# Nanobody variants against a Bacillaceae FeS cluster biogenesis domain-containing protein

Target sequence: MKLFITPEAEKQIKQKMRVNHSIVTLKYETEGCGCAVSGIPTLELINQQQVNEEDYVRVATDAMDVYIEKTKLVFFDDEMKIDYLQEKQIFRLSSPSEILNGRMSCQIN

Starting nanobody, numbered sequentially like the target: QVQLQESGGGLVQPGGSLRLSCAASGSTSSIRRTGWYRQAPGKQRELVAAILRRGFAFYADSVKGRFTISRDNAKNTVYLQMNSLKPEDTAVYYCTAPQRRGQLAYWGQGTQVTVSS

Predicted complex (target, then binder):
């Protein structure tokens, strides 16, 4: 998987990091019923104790490692970018073919 | 809207092989991101394998080296080749293929795989 984080997005993520919430995840919150699942991607800063290799895939980037829940991989692309929209003060997750979330929040959990 | 049809399940002896199919129909979108999940009785549904738009394939540790996910874009179908099957692989297997726009996933009805002597 390839993930690019723009310099401004990296700066904004690092400004939100805390000693006990320094692990960057792309979370996909889902609502499940029998035949359909919907949700949106979010950035989440979590504690190191919450991440494990059984439940997460580590995606290395030049900026920082990003973790994705294994069960949610199908909702992401194998080529993605995280950037930061200065005028709206929000993140964006995109791929070459589509915008996955044009108003992506970064949450501390 | 996408309709999914899972097939290829059955009863097989340990060490045997099965190939599951996940065929999409009723949509103008091809399945570009597809995952196979399984659920055994009393357990949570777990990811088995996924194939993404550019062909990145992911496998659960429990199936690495035994299972292979592949995609045939012309047939709008994703396959899960399951080799060296074990009793612990017994489960209902489901596929999902997100809609165009990347925010919705549709689950298939599931296909039963039983690995027993």
């Amino acid at each position: 998987m390839k993930l690019f984080i723009t310099p401004e997005a990296e700066k904004q993520i690092k400004q939100k990091m805390r000693v006990n919430h320094s692990i960057v995840t792309l979370k996909y919150e889902t609502e499940g019923c029998g035949c359909a699942v919907s949700g949106i991607p979010t950035l989440e800063l979590i504690n190191q104790q919450q991440v494990n290799e059984e439940d997460y895939v580590r995606v290395a980037t030049d900026a920082m490692d990003v973790y994705i829940e294994k069960t949610k991989l199908v909702f992401f692309d194998d080529e993605m970018k995280i950037d930061y929209l200065q005028e709206k003060q929000i993140f964006r997750l995109s791929s070459p073919s589509e915008i996955l979330n044009g108003r992506m929040s970064c949450q501390i959990n | 809207q996408v309709q999914l049809q899972e097939s290829g399940g059955g009863l097989v002896q340990p060490g045997g092989s099965l190939r599951l199919s996940c065929a999409a129909s009723g949509s103008t979108s091809s399945i570009r991101r597809t995952g196979w999940y399984r659920q055994a009785p009393g357990k949570q549904r777990e990811l088995v394998a996924a194939i993404l738009r550019r062909g990145f394939a992911f496998y659960a540790d429990s199936v690495k080296g035994r299972f292979t996910i592949s995609r045939d874009n012309a047939k709008n179908t994703v396959y899960l080749q399951m080799n060296s099957l074990k009793p612990e692989d017994t489960a209902v297997y489901y596929c999902t293929a997100p809609q165009r726009r990347g925010q919705l996933a549709y689950w298939g009805q599931g296909t039963q795989v039983t690995v027993s002597s």

All structures and binding outcomes here are computed; none has been measured.

## Around target residues V74–E79

The predicted effect of G55R/P98E on binding is strongly detrimental relative to the starting design, which serves as the first template. Binder G55 hydrogen-bonds to target D78 through its backbone, and binder P98 rests on target V74 and F75. The variant has no reliable pose; a carboxylate plausibly suits that hydrophobic pair poorly.

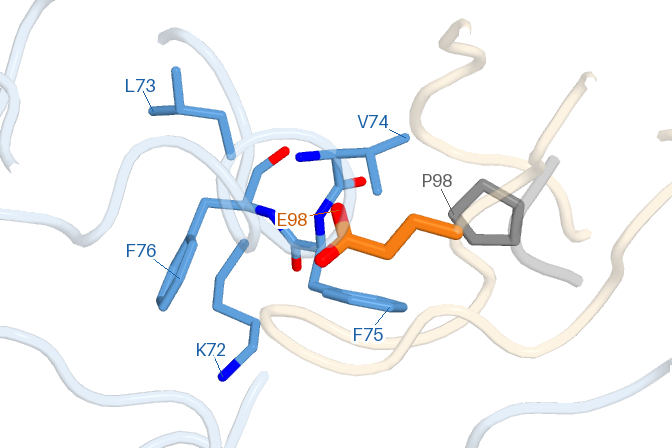
P98E overlaid on the template pose near target V74 and F75, with the old side chain gray, the new one orange and target residues blue. In every panel, a dashed line is a polar contact in that particular model; the text goes by what most predictions agree on, which may be fewer bonds.

Variant R33P/G35E shows a large predicted loss in affinity and cannot be placed with confidence. Proline cannot reproduce binder R33's hydrogen bonds to the backbone of target F75 and F76, or its salt bridge with target E98. Glutamate may also crowd target V74, which binder G35 only grazes.

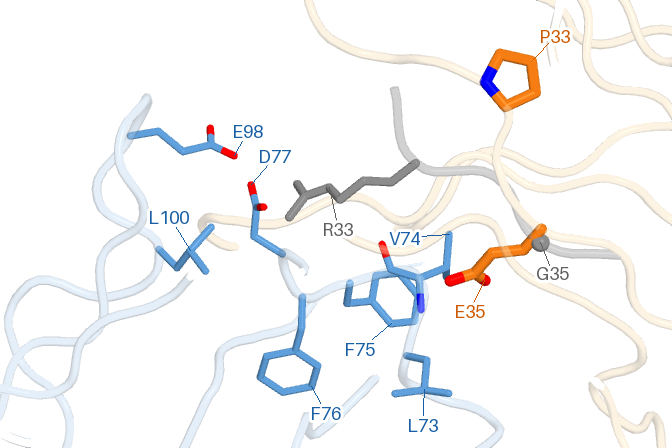
R33P/G35E overlaid on the template pose near target V74, F76 and E98.

With R33D/R53S, the binder is expected to bind much less readily. Both arginines pair with target E98, and binder R53 also with target D77. No dependable pose emerges, perhaps because an acid replaces two positive charges facing an acidic surface.

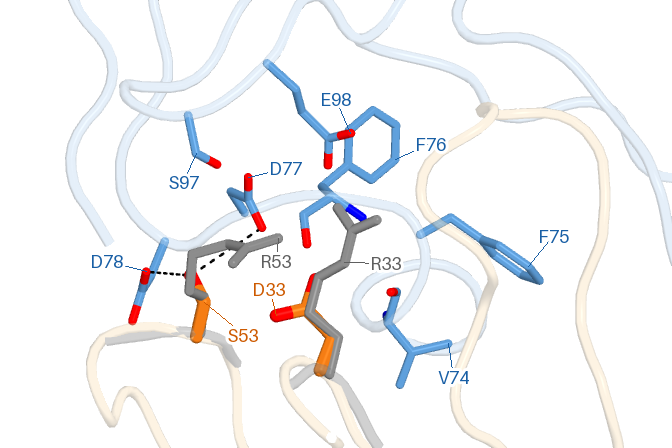
R33D/R53S beside target F76, D77 and E98.

## CDR3 and its neighbors

The modelled effect of R54S/Q103G/A105L is severely detrimental, leaving the pose uncertain. In the template, binder R54 forms a salt bridge with target E79, while the backbones of binder Q103 and A105 bond to target Y28 and V37. Glycine might loosen CDR3, or leucine might crowd target F75.

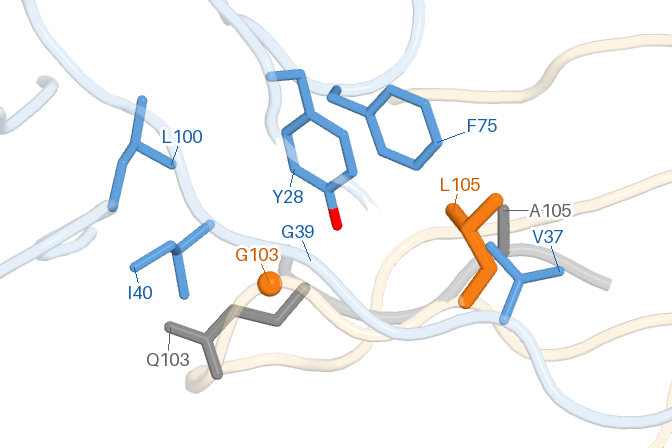
Q103G/A105L among target Y28, V37 and F75.

Variant Q103W/Y106M gives essentially no change in predicted affinity. Tryptophan lies against target G39 instead of bonding to target Y28, methionine gives up tyrosine's contact with target A36, and binder L104 leaves target S38. These contacts appear replaceable, and the template is retained.

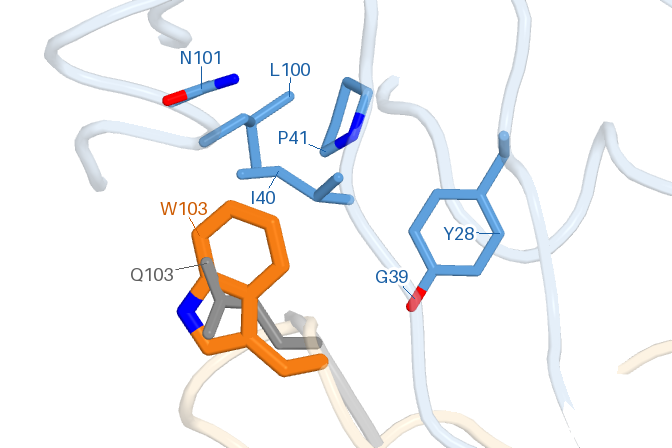
Q103W near target Y28 and G39.

## CDR2 and CDR3 together

Carrying L52I/R101P, the binder is predicted to bind far less readily, with no well-defined pose. Binder L52 sits against target M1 and D78, whereas binder R101 scarcely reaches target E98. Isoleucine's branching near the backbone may fit badly, or proline may distort CDR3.

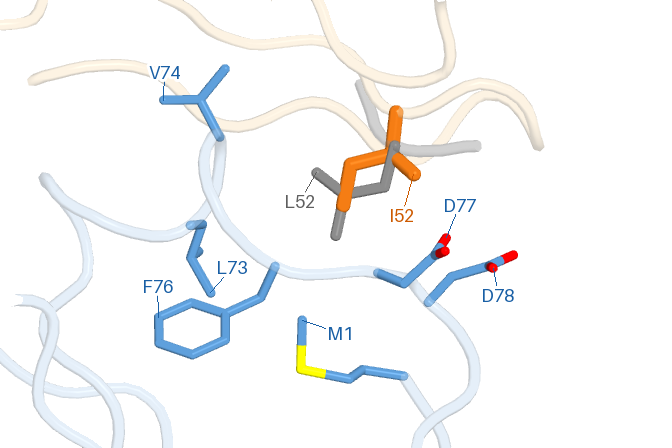
L52I beside target M1 and D78.

The computed effect of L52E/G102S is strongly unfavorable, and the pose is again unresolved. Glutamate would put negative charge beside target D78, a plausible source of repulsion. Binder G102 only skims target Y28, though its flexibility could matter.

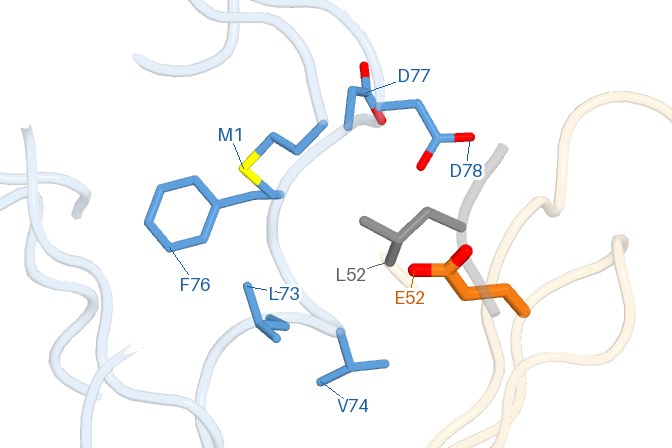
L52E near target D77 and D78.

Variant R101Q/Y106R leaves predicted affinity about level and is not adopted. Glutamine bonds to the backbone of target I99 and contacts target L100. Possibly offsetting this, arginine finds no stable partner, and binder A105 loses its backbone bond to target V37.

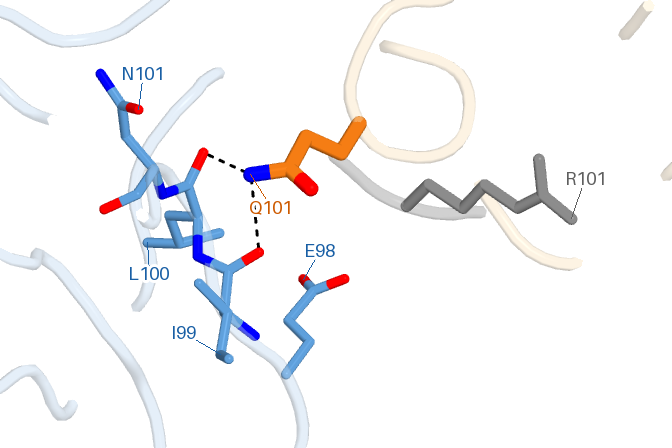
R101Q alongside target I99 and L100.

With L52F/Y106K, the binder is expected to bind much as before. The phenyl ring leaves target M1 but spreads across target L73, F76, D77 and D78, while lysine makes no lasting contact. Binder D61 gains a salt bridge with target K70, and binder R33 loses its bond to target F75. An aromatic ring evidently fits at binder position 52, but the template stands.

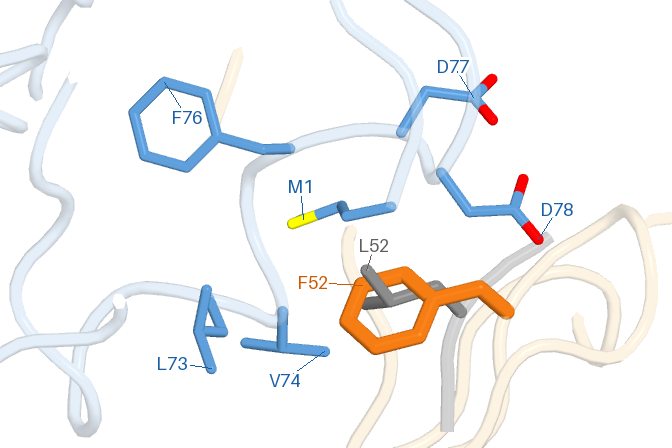
L52F among target L73, F76, D77 and D78.

The predicted effect of R33M/R53N is heavily detrimental. Neutral side chains cannot keep the salt bridges to target D77 and E98, and no trustworthy pose results. Since no acid is introduced, losing both arginines together may be enough to unsettle this template.

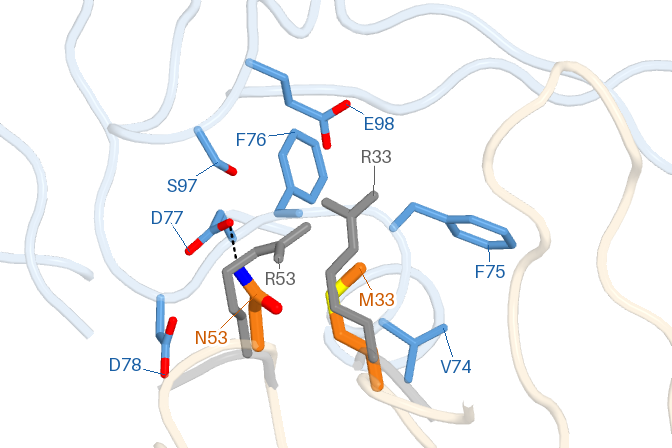
R33M/R53N facing target D77 and E98.

Variant L52V/Y106F shows a steep loss in modelled affinity and no settled pose. Valine shortens the side chain that reaches target M1 and D78, while phenylalanine merely removes a hydroxyl near target A36. Because binder position 106 has accepted larger changes, valine is the likelier cause.

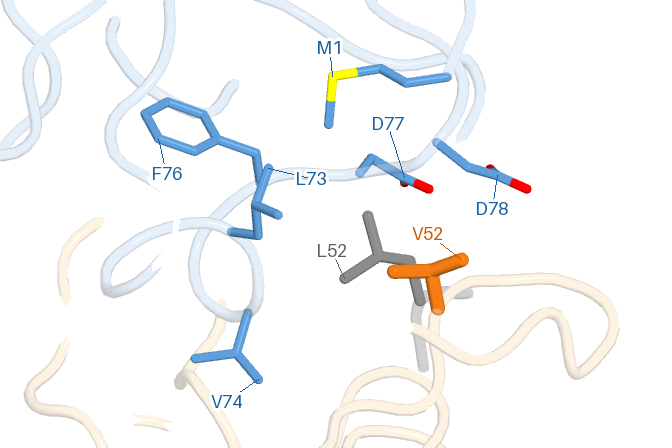
L52V near target M1 and D78.

## The surface around target D78

Bearing F56T/L104I, the binder is predicted to bind more readily, and this variant becomes the template. Threonine gives up contact with target M1 but adds a side-chain hydrogen bond to target D78 alongside the backbone one, and binder F58 takes up target M1. Isoleucine only brushes target V37 and S38. The hydroxyl–carboxylate pairing is a plausible explanation, although neither substitution is tested alone.

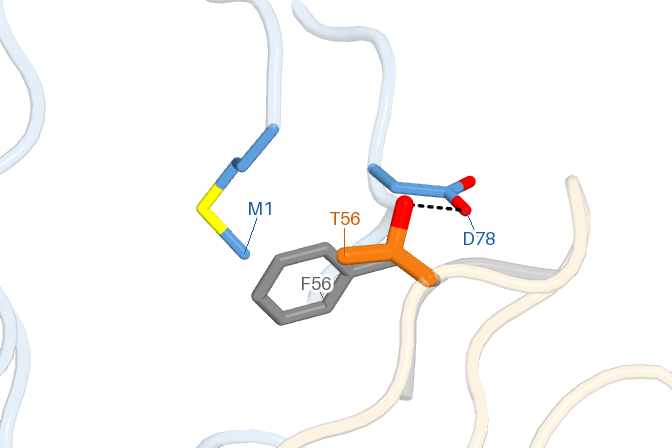
F56T beside target M1 and D78.

The computed effect of L52K/R54V/Q103L is strongly detrimental, with no credible pose. Lysine replaces the leucine against target D78, valine removes the salt bridge to target E79, and leucine replaces a glutamine whose backbone bonds to target Y28. Their contributions cannot be separated.

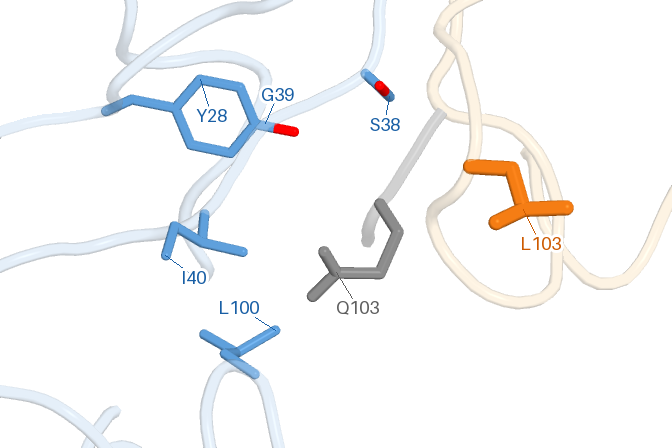
Q103L overlaid on the template pose near target Y28 and G39.

Variant R32M/L52W gives a predicted gain in affinity and is carried forward. Where leucine touched only target D78, tryptophan covers target M1, L73, D77 and D78 and bonds to the backbone of target F76. The indole's broad face and NH donor seem suited to this mixed surface. Methionine, like the arginine before it, remains marginal near target S97. Binder R54 replaces binder R53 as the salt-bridge partner of target D77.

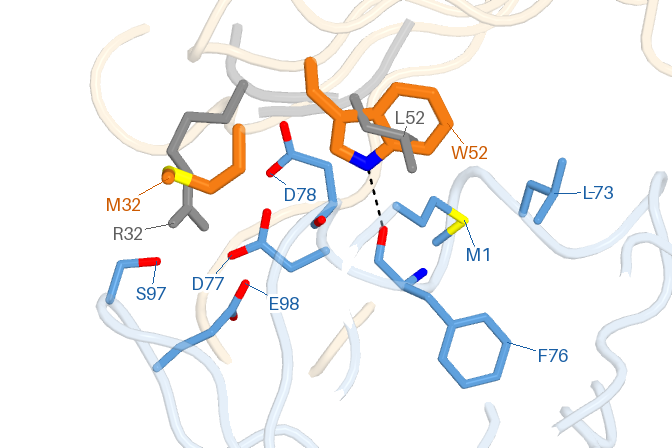
L52W/R32M near target L73, F76, D78 and S97.

With R54S/F58Y, the binder is expected to bind about as well as the template, which is kept. Serine trades salt bridges to target D77, D78 and E79 for a hydrogen bond to target D78. Tyrosine retains contact with target L73 but not target K70. The arginine's charge therefore seems dispensable in this combination.

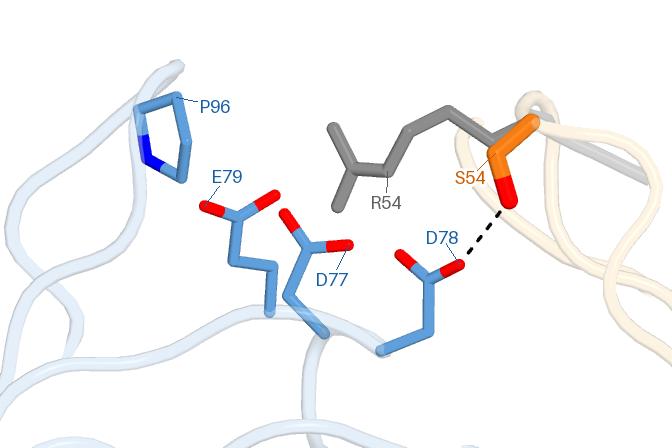
R54S beside target D77, D78 and E79.

The modelled effect of W52T/F58H/Y106N is severely detrimental, and the binder cannot be reliably positioned. Threonine is too small to replace the indole across target M1, L73, D77 and D78, which is probably costly. The other substitutions alter contacts with target K70 and L73 and a faint one near target A36.

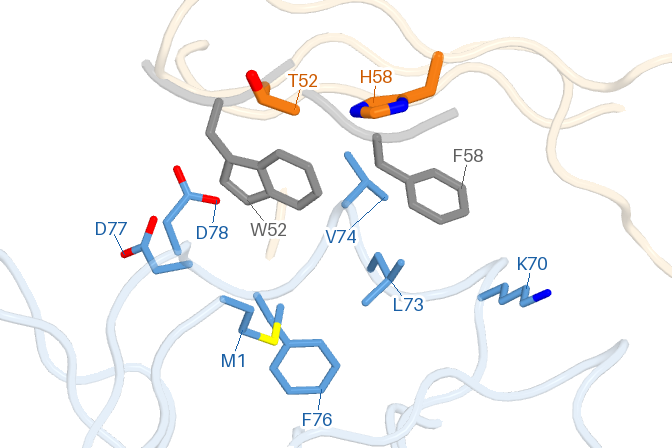
W52T/F58H near target K70, L73 and F76.

## Target D77 and its surroundings

Variant R33A/F58Y/R100Y shows a gain in predicted affinity and becomes the template. Alanine keeps contact with target V74 but surrenders arginine's backbone bonds and salt bridge to target E98. Binder M32 now lies against target F75, F76 and D77, perhaps using the vacated space. Binder Y100 preserves contact with target E98 and adds a hydrogen bond to target D77, while binder Y58 stays on target L73. Together, these neutral contacts apparently outweigh the lost polar ones.

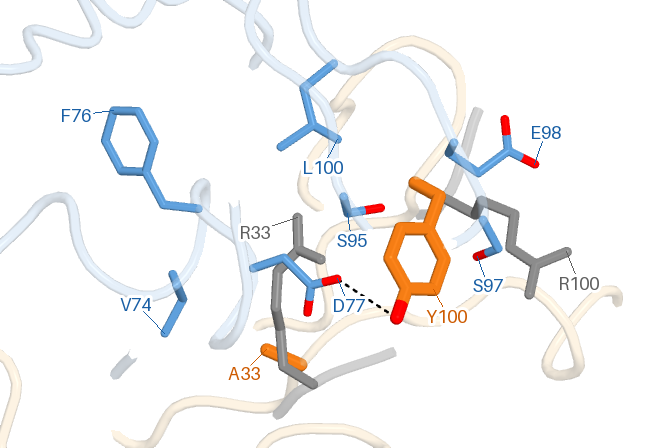
R33A/R100Y near target V74, D77 and E98.

With R54Y/Y58H, the binder is predicted to bind less readily, so neither substitution is kept. Tyrosine makes no sustained contact where arginine paired with target D77, D78 and E79. Histidine still meets target L73, but binder Q103 loses contact with target Y28 and P41. Unlike serine, tyrosine supplies no replacement hydrogen bond, which may contribute.

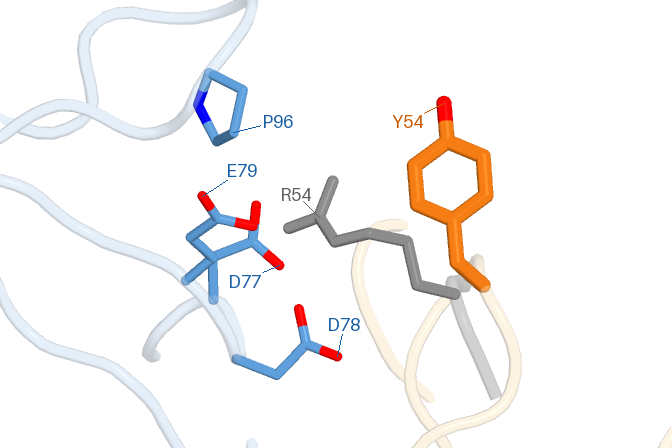
R54Y near target D77, D78, E79 and P96.

## The resulting interface

The best design carries R32M/R33A/L52W/F56T/F58Y/R100Y/L104I. It has a confidently modelled interface and is predicted to bind far better than the starting nanobody.

Final sequence: QVQLQESGGGLVQPGGSLRLSCAASGSTSSIMATGWYRQAPGKQRELVAAIWRRGTAYYADSVKGRFTISRDNAKNTVYLQMNSLKPEDTAVYYCTAPQYRGQIAYWGQGTQVTVSS

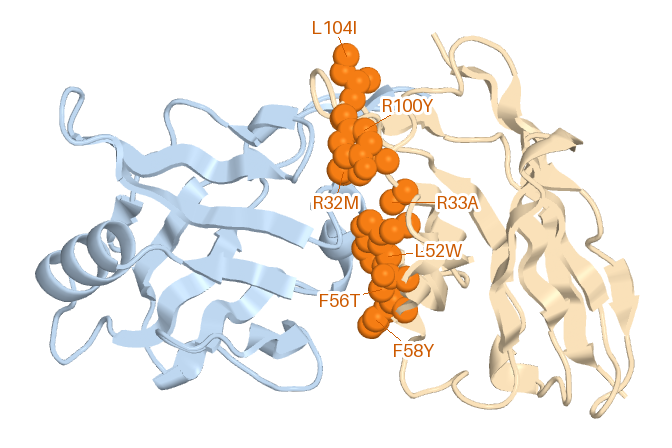
The final complex, with the target pale blue, the binder pale orange and side chains differing from the start as orange spheres.

The predictions favor broad nonpolar coverage of target L73–F76, with hydrogen-bond donors facing target D77–E79. Binder W52 spans both regions, while binder M32, A33, Y37, L47, Y58 and P98 cover the hydrophobic stretch. Binder T56 and Y100 offer hydroxyls to target D78 and D77. Binder position 54 suits arginine, with serine tolerated in one combination. The backbones of binder A105 and W107 pair with target V37 and C35, whereas the side chain at binder position 106 can vary considerably.

The predictions disfavor small, β-branched or charged residues at binder position 52, and acids facing the target's hydrophobic or acidic patches. They also disfavor removing binder R33 and R53 together from the starting design, although R33 can give way to alanine once other contacts are present. Every variant combines substitutions, so these positional preferences remain inferences.